# Side-chain changes in a minibinder for a Talaromyces DUF7907 domain-containing protein

Target sequence: MRFTLASAASVLAFAASASAATQKSYLQASPDEYLSASIAIDGFTHYALLTDAKSATPAIVTATGGEVQVDLSALSGQGVTGLLTLEDKEGFSGLKHAIFGNPAVVTATSGFDLAGPADDETLTLQRTTFHGWYACSAGVGVKQLYWSDWANYNGSAPTTCEKVTLTRVWL

Starting binder sequence: GLLTEAYDAFKRTMKLIIAGKSGELDKNYARASRLINALEKLPPTPESERLIRYFRKLEQNWPEVRAEVYSQ

Predicted complex (target, then binder):
Amino acid sequence: MRFTLASAASVLAFAASASAATQKSYLQASPDEYLSASIAIDGFTHYALLTDAKSATPAIVTATGGEVQVDLSALSGQGVTGLLTLEDKEGFSGLKHAIFGNPAVVTATSGFDLAGPADDETLTLQRTTFHGWYACSAGVGVKQLYWSDWANYNGSAPTTCEKVTLTRVWL
Amino acid sequence: GLLTEAYDAFKRTMKLIIAGKSGELDKNYARASRLINALEKLPPTPESERLIRYFRKLEQNWPEVRAEVYSQ
């Protein structure tokens, strides 16, 4: 077995992915808003949400691939991970979905990086079509995270959406 | 409908993969494959295209995923 597909098989075992890095962090948009995973929408993917710290999803930003891996064990069972994936499917008001997908069925978005000073690192993406993160209210205190491929979207954003940054906060 | 049945079969297959349970794995995978093939013959929708894309990725990975589950 070649381990180029070990990420698909490693969805069953966290230990192989942990051999390179174990230090997890949260990604924070504001004092009360942390990147988190929804319940599974189809049994194997989750929407990216912004929730309070109690529900925040631990993440690892890999240095070599620039991928964001998240720990889904609280939602889906021990050893279950997800890959942050920017889908090209429209989600809301011209914004596109961000999901955490099972490694067996998605290809991770690569090119993520953490930029800025050590106490204020923000998650960026080195992709020419990436024009920022947006948080859109869905009502009762829960926001969903989207991304835009449209440079001028901020000028046309509905009042329920706002441009946000994602800042690393160590556990 | 066909979309719902395909989703259900794919979800059951993914649950078995995640749990490392081989006993019904091939049966559920084969059912999902048949339903996805049937779904692909219909006019596409955003939902059906997404499901088919995910299954085709699993299909690409299937020999290795299956071997790993059976090694449990």

None of these binders has been made or assayed, so all structures and effects on binding are predictions.

## E68->D

The calculation favors E68->D, which becomes the working design. In the binder's helix 3, E68 has no stable contact, while the shorter aspartate grazes target R2 and F3. The pose also shifts: binder K57 reaches target V106, and binder L58 forms a backbone-to-backbone hydrogen bond with target A104. The gain may owe more to this reseating than to the aspartate's own contacts.

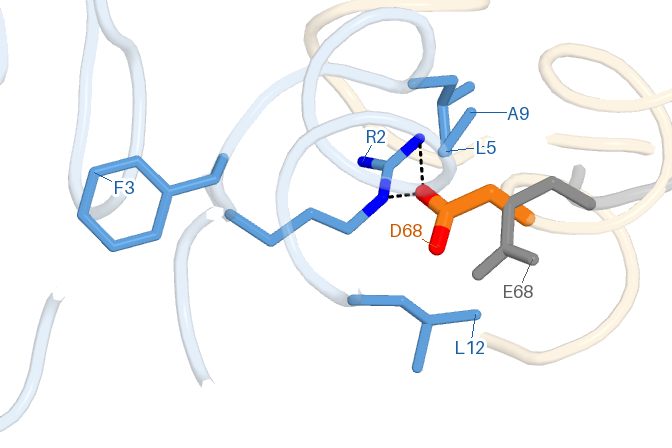
E68->D near target R2 and F3, with the old side chain gray, the new one orange and target residues blue. Here and below, any dashes link polar atoms that lie close in one sampled model; a bond that most other predictions lack is treated as absent in the text.

## V65->I

V65->I is disfavored and set aside. The helix 3 valine only brushes target A104, and with isoleucine the binder cannot be placed reliably. There may be no room for an extra carbon, though so light a contact explains little.

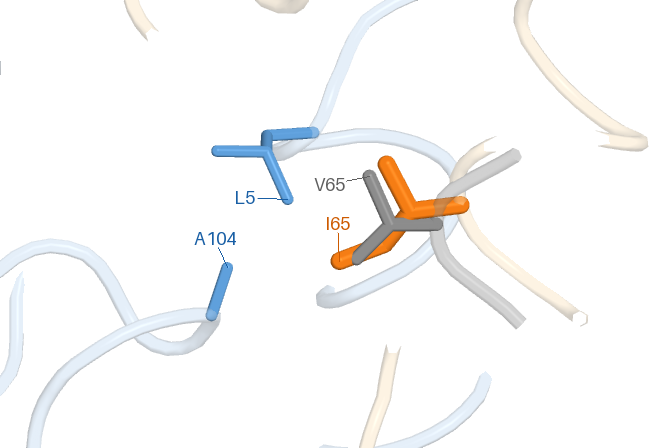
V65->I beside target L5 and A104.

## M14->A + D68->A

The calculation strongly disfavors M14->A + D68->A, leaving the pose uncertain. Binder M14, in helix 1, lies against target F44, N102 and V105, whereas D68 only skims target R2 and F3. Losing methionine's nonpolar surface is a plausible cause, but the changes are not separated.

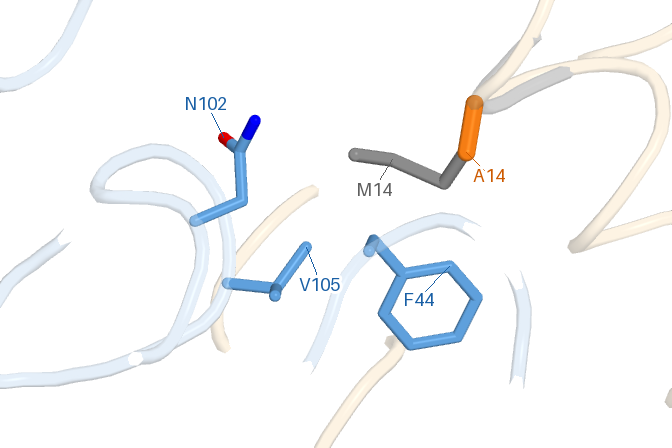
M14->A, overlaid on the earlier pose, with target F44, N102 and V105.

## I17->V + Y54->K

I17->V + Y54->K is favored, and both changes carry forward. In helix 1, V17 loses isoleucine's faint contact with target L5. In helix 3, Y54 rests on target F44, T45 and V106 and hydrogen-bonds to E87; lysine trades all this for a salt bridge with that glutamate.

Binder R50 gives up its own bridge to target E87 and settles against K89, while binder I18 and L58 gain packing with target S76 and V105, respectively. Lysine may be a better-placed partner for the acid, although the valine could also contribute.

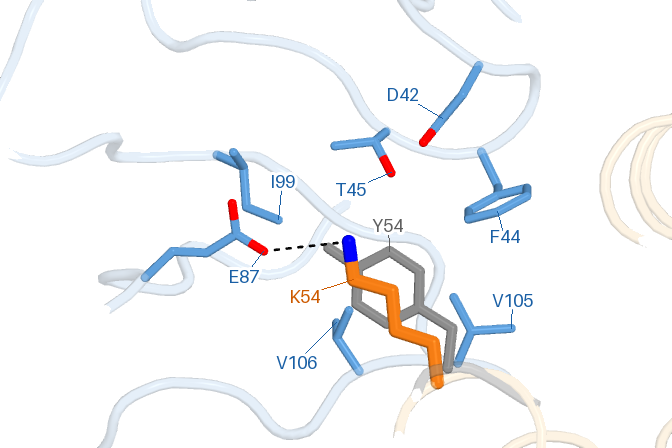
Y54->K among target F44, T45, E87 and V106.

## K57->F + E64->K

This helix 3 pair, K57->F + E64->K, is heavily disfavored, and no dependable pose emerges. Binder K57 packs against target V105 and hydrogen-bonds to T107, a polar interaction that phenylalanine's ring cannot reproduce. Binder E64 has no lasting contact, but reversing its charge could matter too.

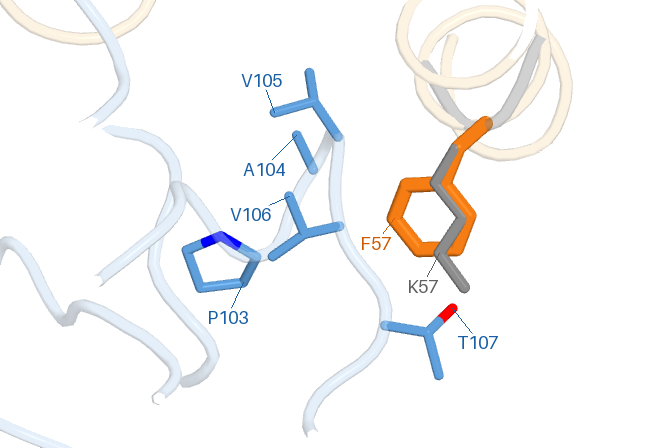
K57->F, overlaid on the earlier pose, with target V105, V106 and T107.

## Q72->E

The calculation is indifferent to Q72->E, so the working design keeps glutamine. At the binder's C-terminus, Q72 has no regular partner, while glutamate lies against target R2. Binder D68 gains packing with target F3, but binder I18 leaves target S76, and these differences may cancel.

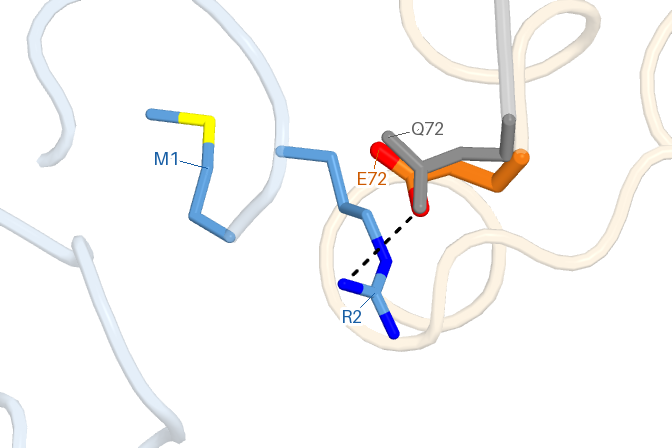
Q72->E near target M1 and R2.

## I18->M

Favored by the calculation, I18->M joins the working design. This helix 1 position moves from polar target S76 to nonpolar V80, which plausibly suits a long, flexible hydrophobic side chain. Elsewhere, binder R50 gains a hydrogen bond to the backbone of target D88, and binder D68 both packs against target T4 and bonds to its backbone.

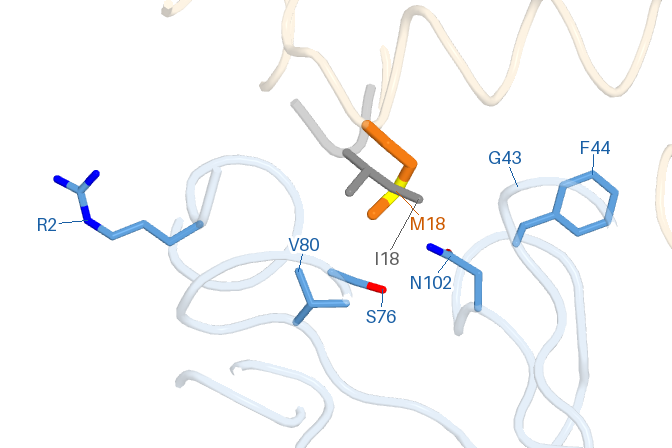
I18->M with target F44, S76 and V80.

## M14->L + A19->G + K57->E

M14->L + A19->G + K57->E is disfavored by a wide margin, with no trustworthy pose. Branched leucine may fit target F44 and V105 less well than methionine does. Binder A19 has no stable contact, but glycine can loosen helix 1. Glutamate shortens and reverses the charge of the side chain lying along target V105 and V106. Any of these could be responsible.

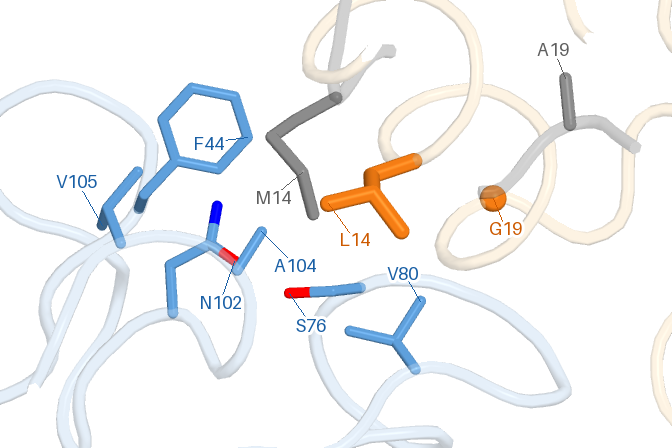
M14->L and A19->G near target F44, V80 and V105.

## A19->S + D68->L

The calculation disfavors A19->S + D68->L. Neither residue at binder position 19 engages the target consistently. Leucine at 68 touches target A8 in place of aspartate's packing and backbone hydrogen bond at T4. That may be a poor trade, though serine is also a weaker helix former than alanine.

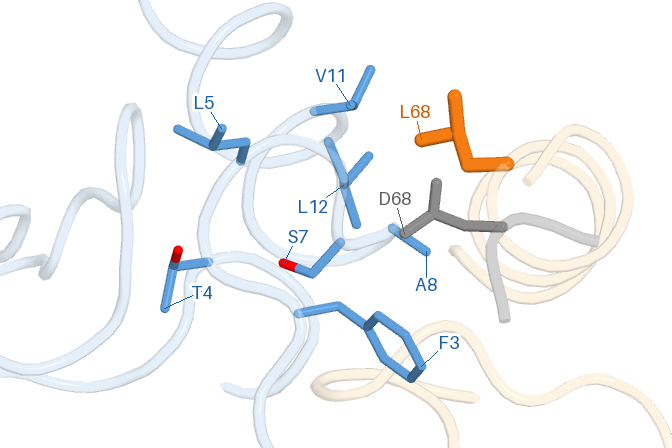
D68->L with target F3, T4 and A8.

## R50->D + N61->T + D68->L

R50->D + N61->T + D68->L, all in helix 3, is strongly disfavored. Aspartate at 50 forms a salt bridge with target K89, but loses arginine's bond to the D88 backbone and sits near the like-charged E87. Binder T61 keeps asparagine's hydrogen bond to the target A104 backbone and adds packing there. Binder L68 abandons target T4 and merely grazes S10.

The pose shifts, and binder K54 meets target V106. Charge repulsion and lost backbone bonds may outweigh the new contacts.

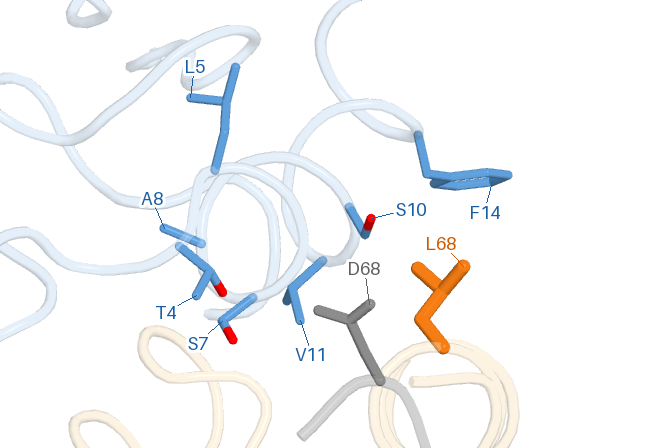
D68->L near target T4, A8 and S10.

## M14->F + R50->N

With M14->F + R50->N, the candidate is sharply disfavored and its placement is unclear. A rigid ring may crowd target F44 and V105 where methionine can bend. Asparagine may be too short to reach target D88 and K89 as arginine does. Neither explanation is tested alone.

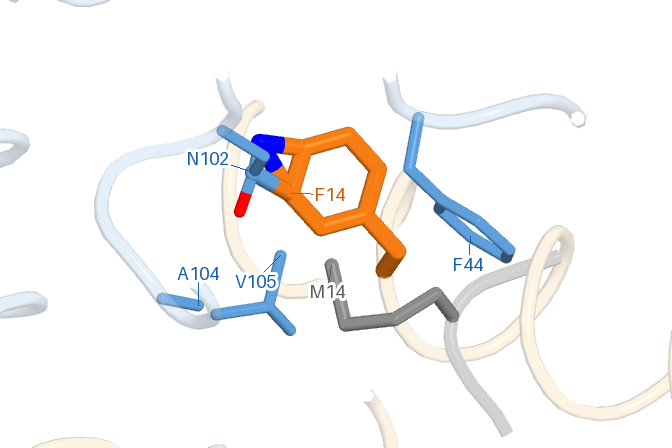
M14->F beside target F44, N102 and V105.

## V17->N + R50->L + L58->Q

The calculation strongly disfavors V17->N + R50->L + L58->Q and finds no reliable pose. Binder V17 only brushes target F3 and T4. Leucine at 50 cannot supply arginine's side-chain hydrogen bond to target D88. In helix 3, L58 bonds through its backbone to target A104 and packs against V105, a nonpolar surface that glutamine probably suits less well. The individual effects are unresolved.

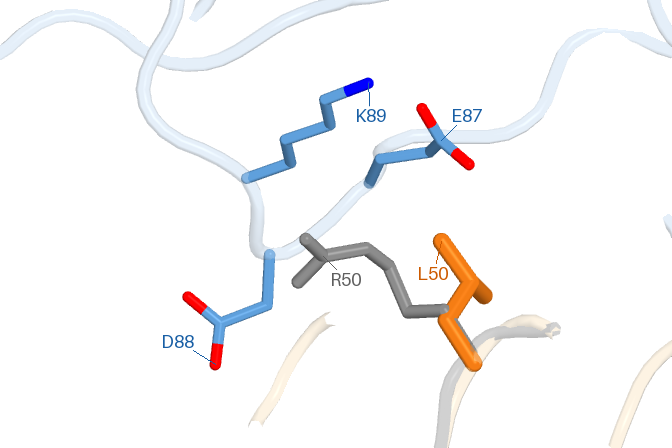
R50->L, overlaid on the earlier pose, with target E87, D88 and K89.

## K11->A + L42->E + Q72->N

K11->A + L42->E + Q72->N is favored and becomes the working design. In helix 1, alanine retains lysine's packing against target D42, and binder K15 now touches that aspartate too. Binder position 42, in a loop, has no stable contact before or after. The previously unengaged C-terminus now rests on target A6 through N72.

Binder K57 adds target A104 to its contacts, while binder D68 loses its hydrogen bond to target T4. No single change can be credited.

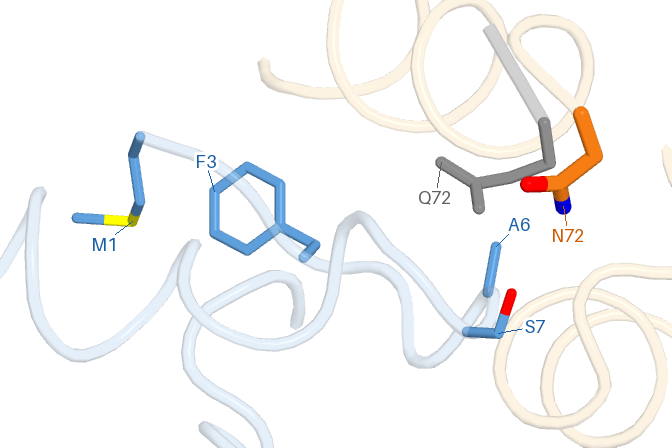
Q72->N near target F3, A6 and S7.

## L58->Y + V69->I

Heavily disfavored, L58->Y + V69->I leaves the binding geometry in doubt. Both changes enlarge helix 3 residues already in contact: L58 with target A104 and V105, and V69 with target T4. Crowding at either site is a reasonable guess.

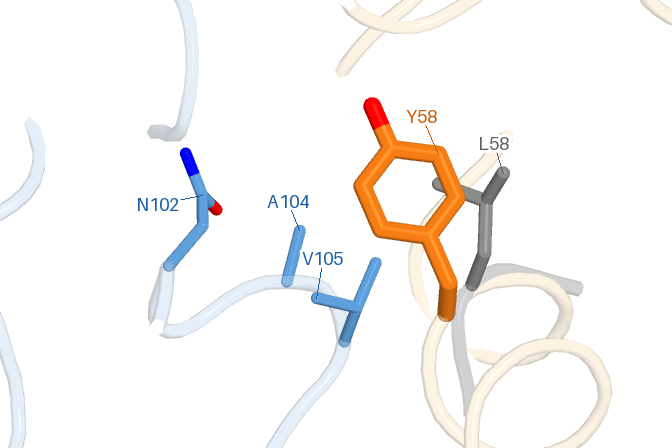
L58->Y, overlaid on the earlier pose, with target N102, A104 and V105.

## N61->D

N61->D alone is strongly disfavored, and the binder no longer has a convincing pose. Binder N61 hydrogen-bonds to the backbone of target A104. Aspartate has nearly the same shape but replaces the amide's hydrogen donor with a negative charge. This suggests that the site needs a donor, a role that threonine's hydroxyl could also fill in the earlier candidate where the bond survives.

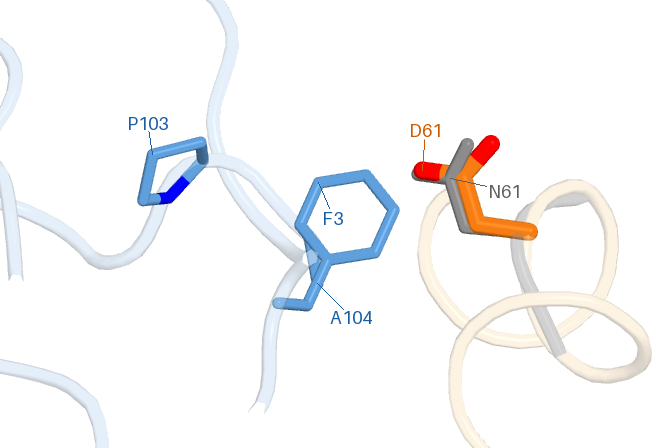
N61->D, overlaid on the earlier pose, with target P103 and A104.

## V17->R

The calculation disfavors V17->R by a large margin. Valine just grazes target T4, and arginine finds no steady partner. The pose shifts, bringing binder M14 against target N102. These contacts do not account for the size of the penalty; a long, charged residue may disturb how helix 1 sits.

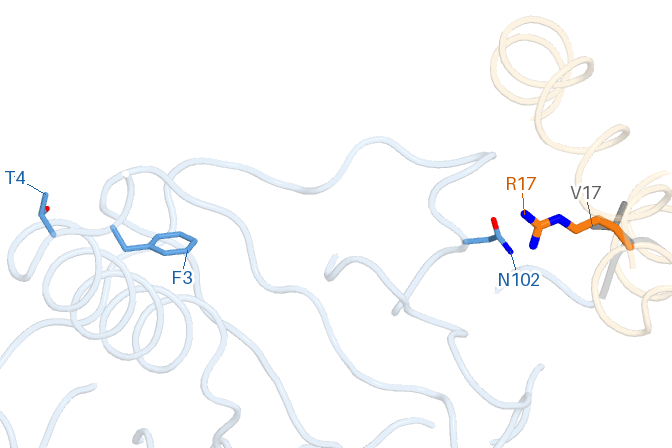
V17->R near target F3, T4 and N102.

## N72->S

N72->S is neither favored nor disfavored, and asparagine stays. Serine loses the contact with target A6 at no evident cost, suggesting that this terminal contact contributes little.

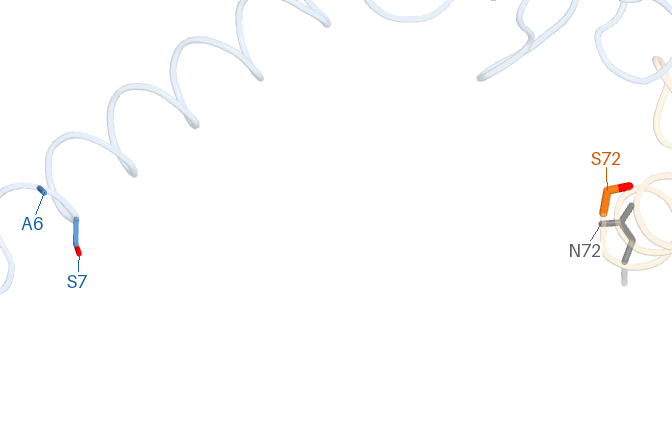
N72->S beside target A6 and S7.

## K15->Y + N61->R + D68->G

K15->Y + N61->R + D68->G is strongly disfavored, with no credible pose. Tyrosine removes the positive charge lying against target D42. Arginine can donate hydrogen bonds, but may be too long to replace asparagine at target A104. Glycine removes the aspartate that now bonds to the target F3 backbone and may weaken helix 3. The blame cannot be divided among them.

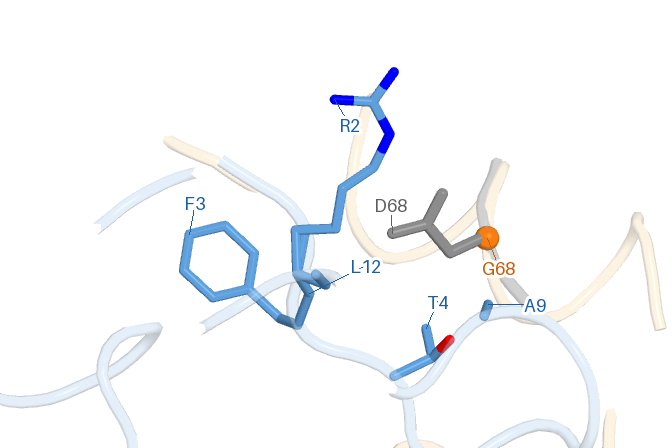
D68->G, overlaid on the earlier pose, with target R2, F3 and T4.

## The resulting design

The best design carries K11->A + I17->V + I18->M + L42->E + Y54->K + E68->D + Q72->N. The calculation strongly favors it over the start, and its interface is predicted with confidence.

Final binder sequence: GLLTEAYDAFARTMKLVMAGKSGELDKNYARASRLINALEKEPPTPESERLIRKFRKLEQNWPEVRADVYSN

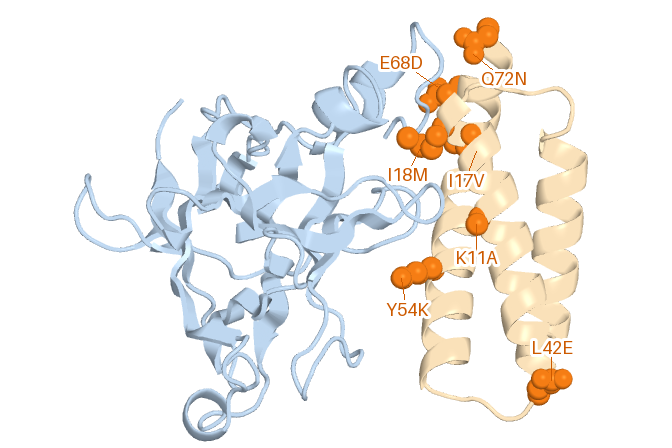
The whole final complex, with the target pale blue, the binder pale orange and side chains that differ from the start as orange spheres.

## What the predictions favor against this target

The predictions favor nonpolar coverage of target F44 and V105, supplied by binder F10 and M14, with L58 also on V105 and M18 reaching target V80. Alanine, leucine and phenylalanine at binder position 14 all appear in strongly disfavored candidates, though always alongside other changes. Target D42 is covered by binder Y7, which also hydrogen-bonds to it, and by A11 and K15.

Along helix 3, the favored design has hydrogen bonds from N61 and the L58 backbone to the backbone of target A104, with binder K57 lying along target A104 to V106. Long, positive side chains face the target's charged loop: binder K54 pairs with E87, and binder R50 reaches D88 and K89. Near the target's N-terminus, aspartate is preferred to glutamate at binder position 68 and V69 rests on target T4, while position 72 tolerates several polar residues.

The clearest changes to avoid, each disfavored on its own, are aspartate at binder position 61, arginine at 17 and, less severely, isoleucine at 65. Combined changes also suggest caution with aromatic rings at 57 or 58 and with removing the arginine at 50.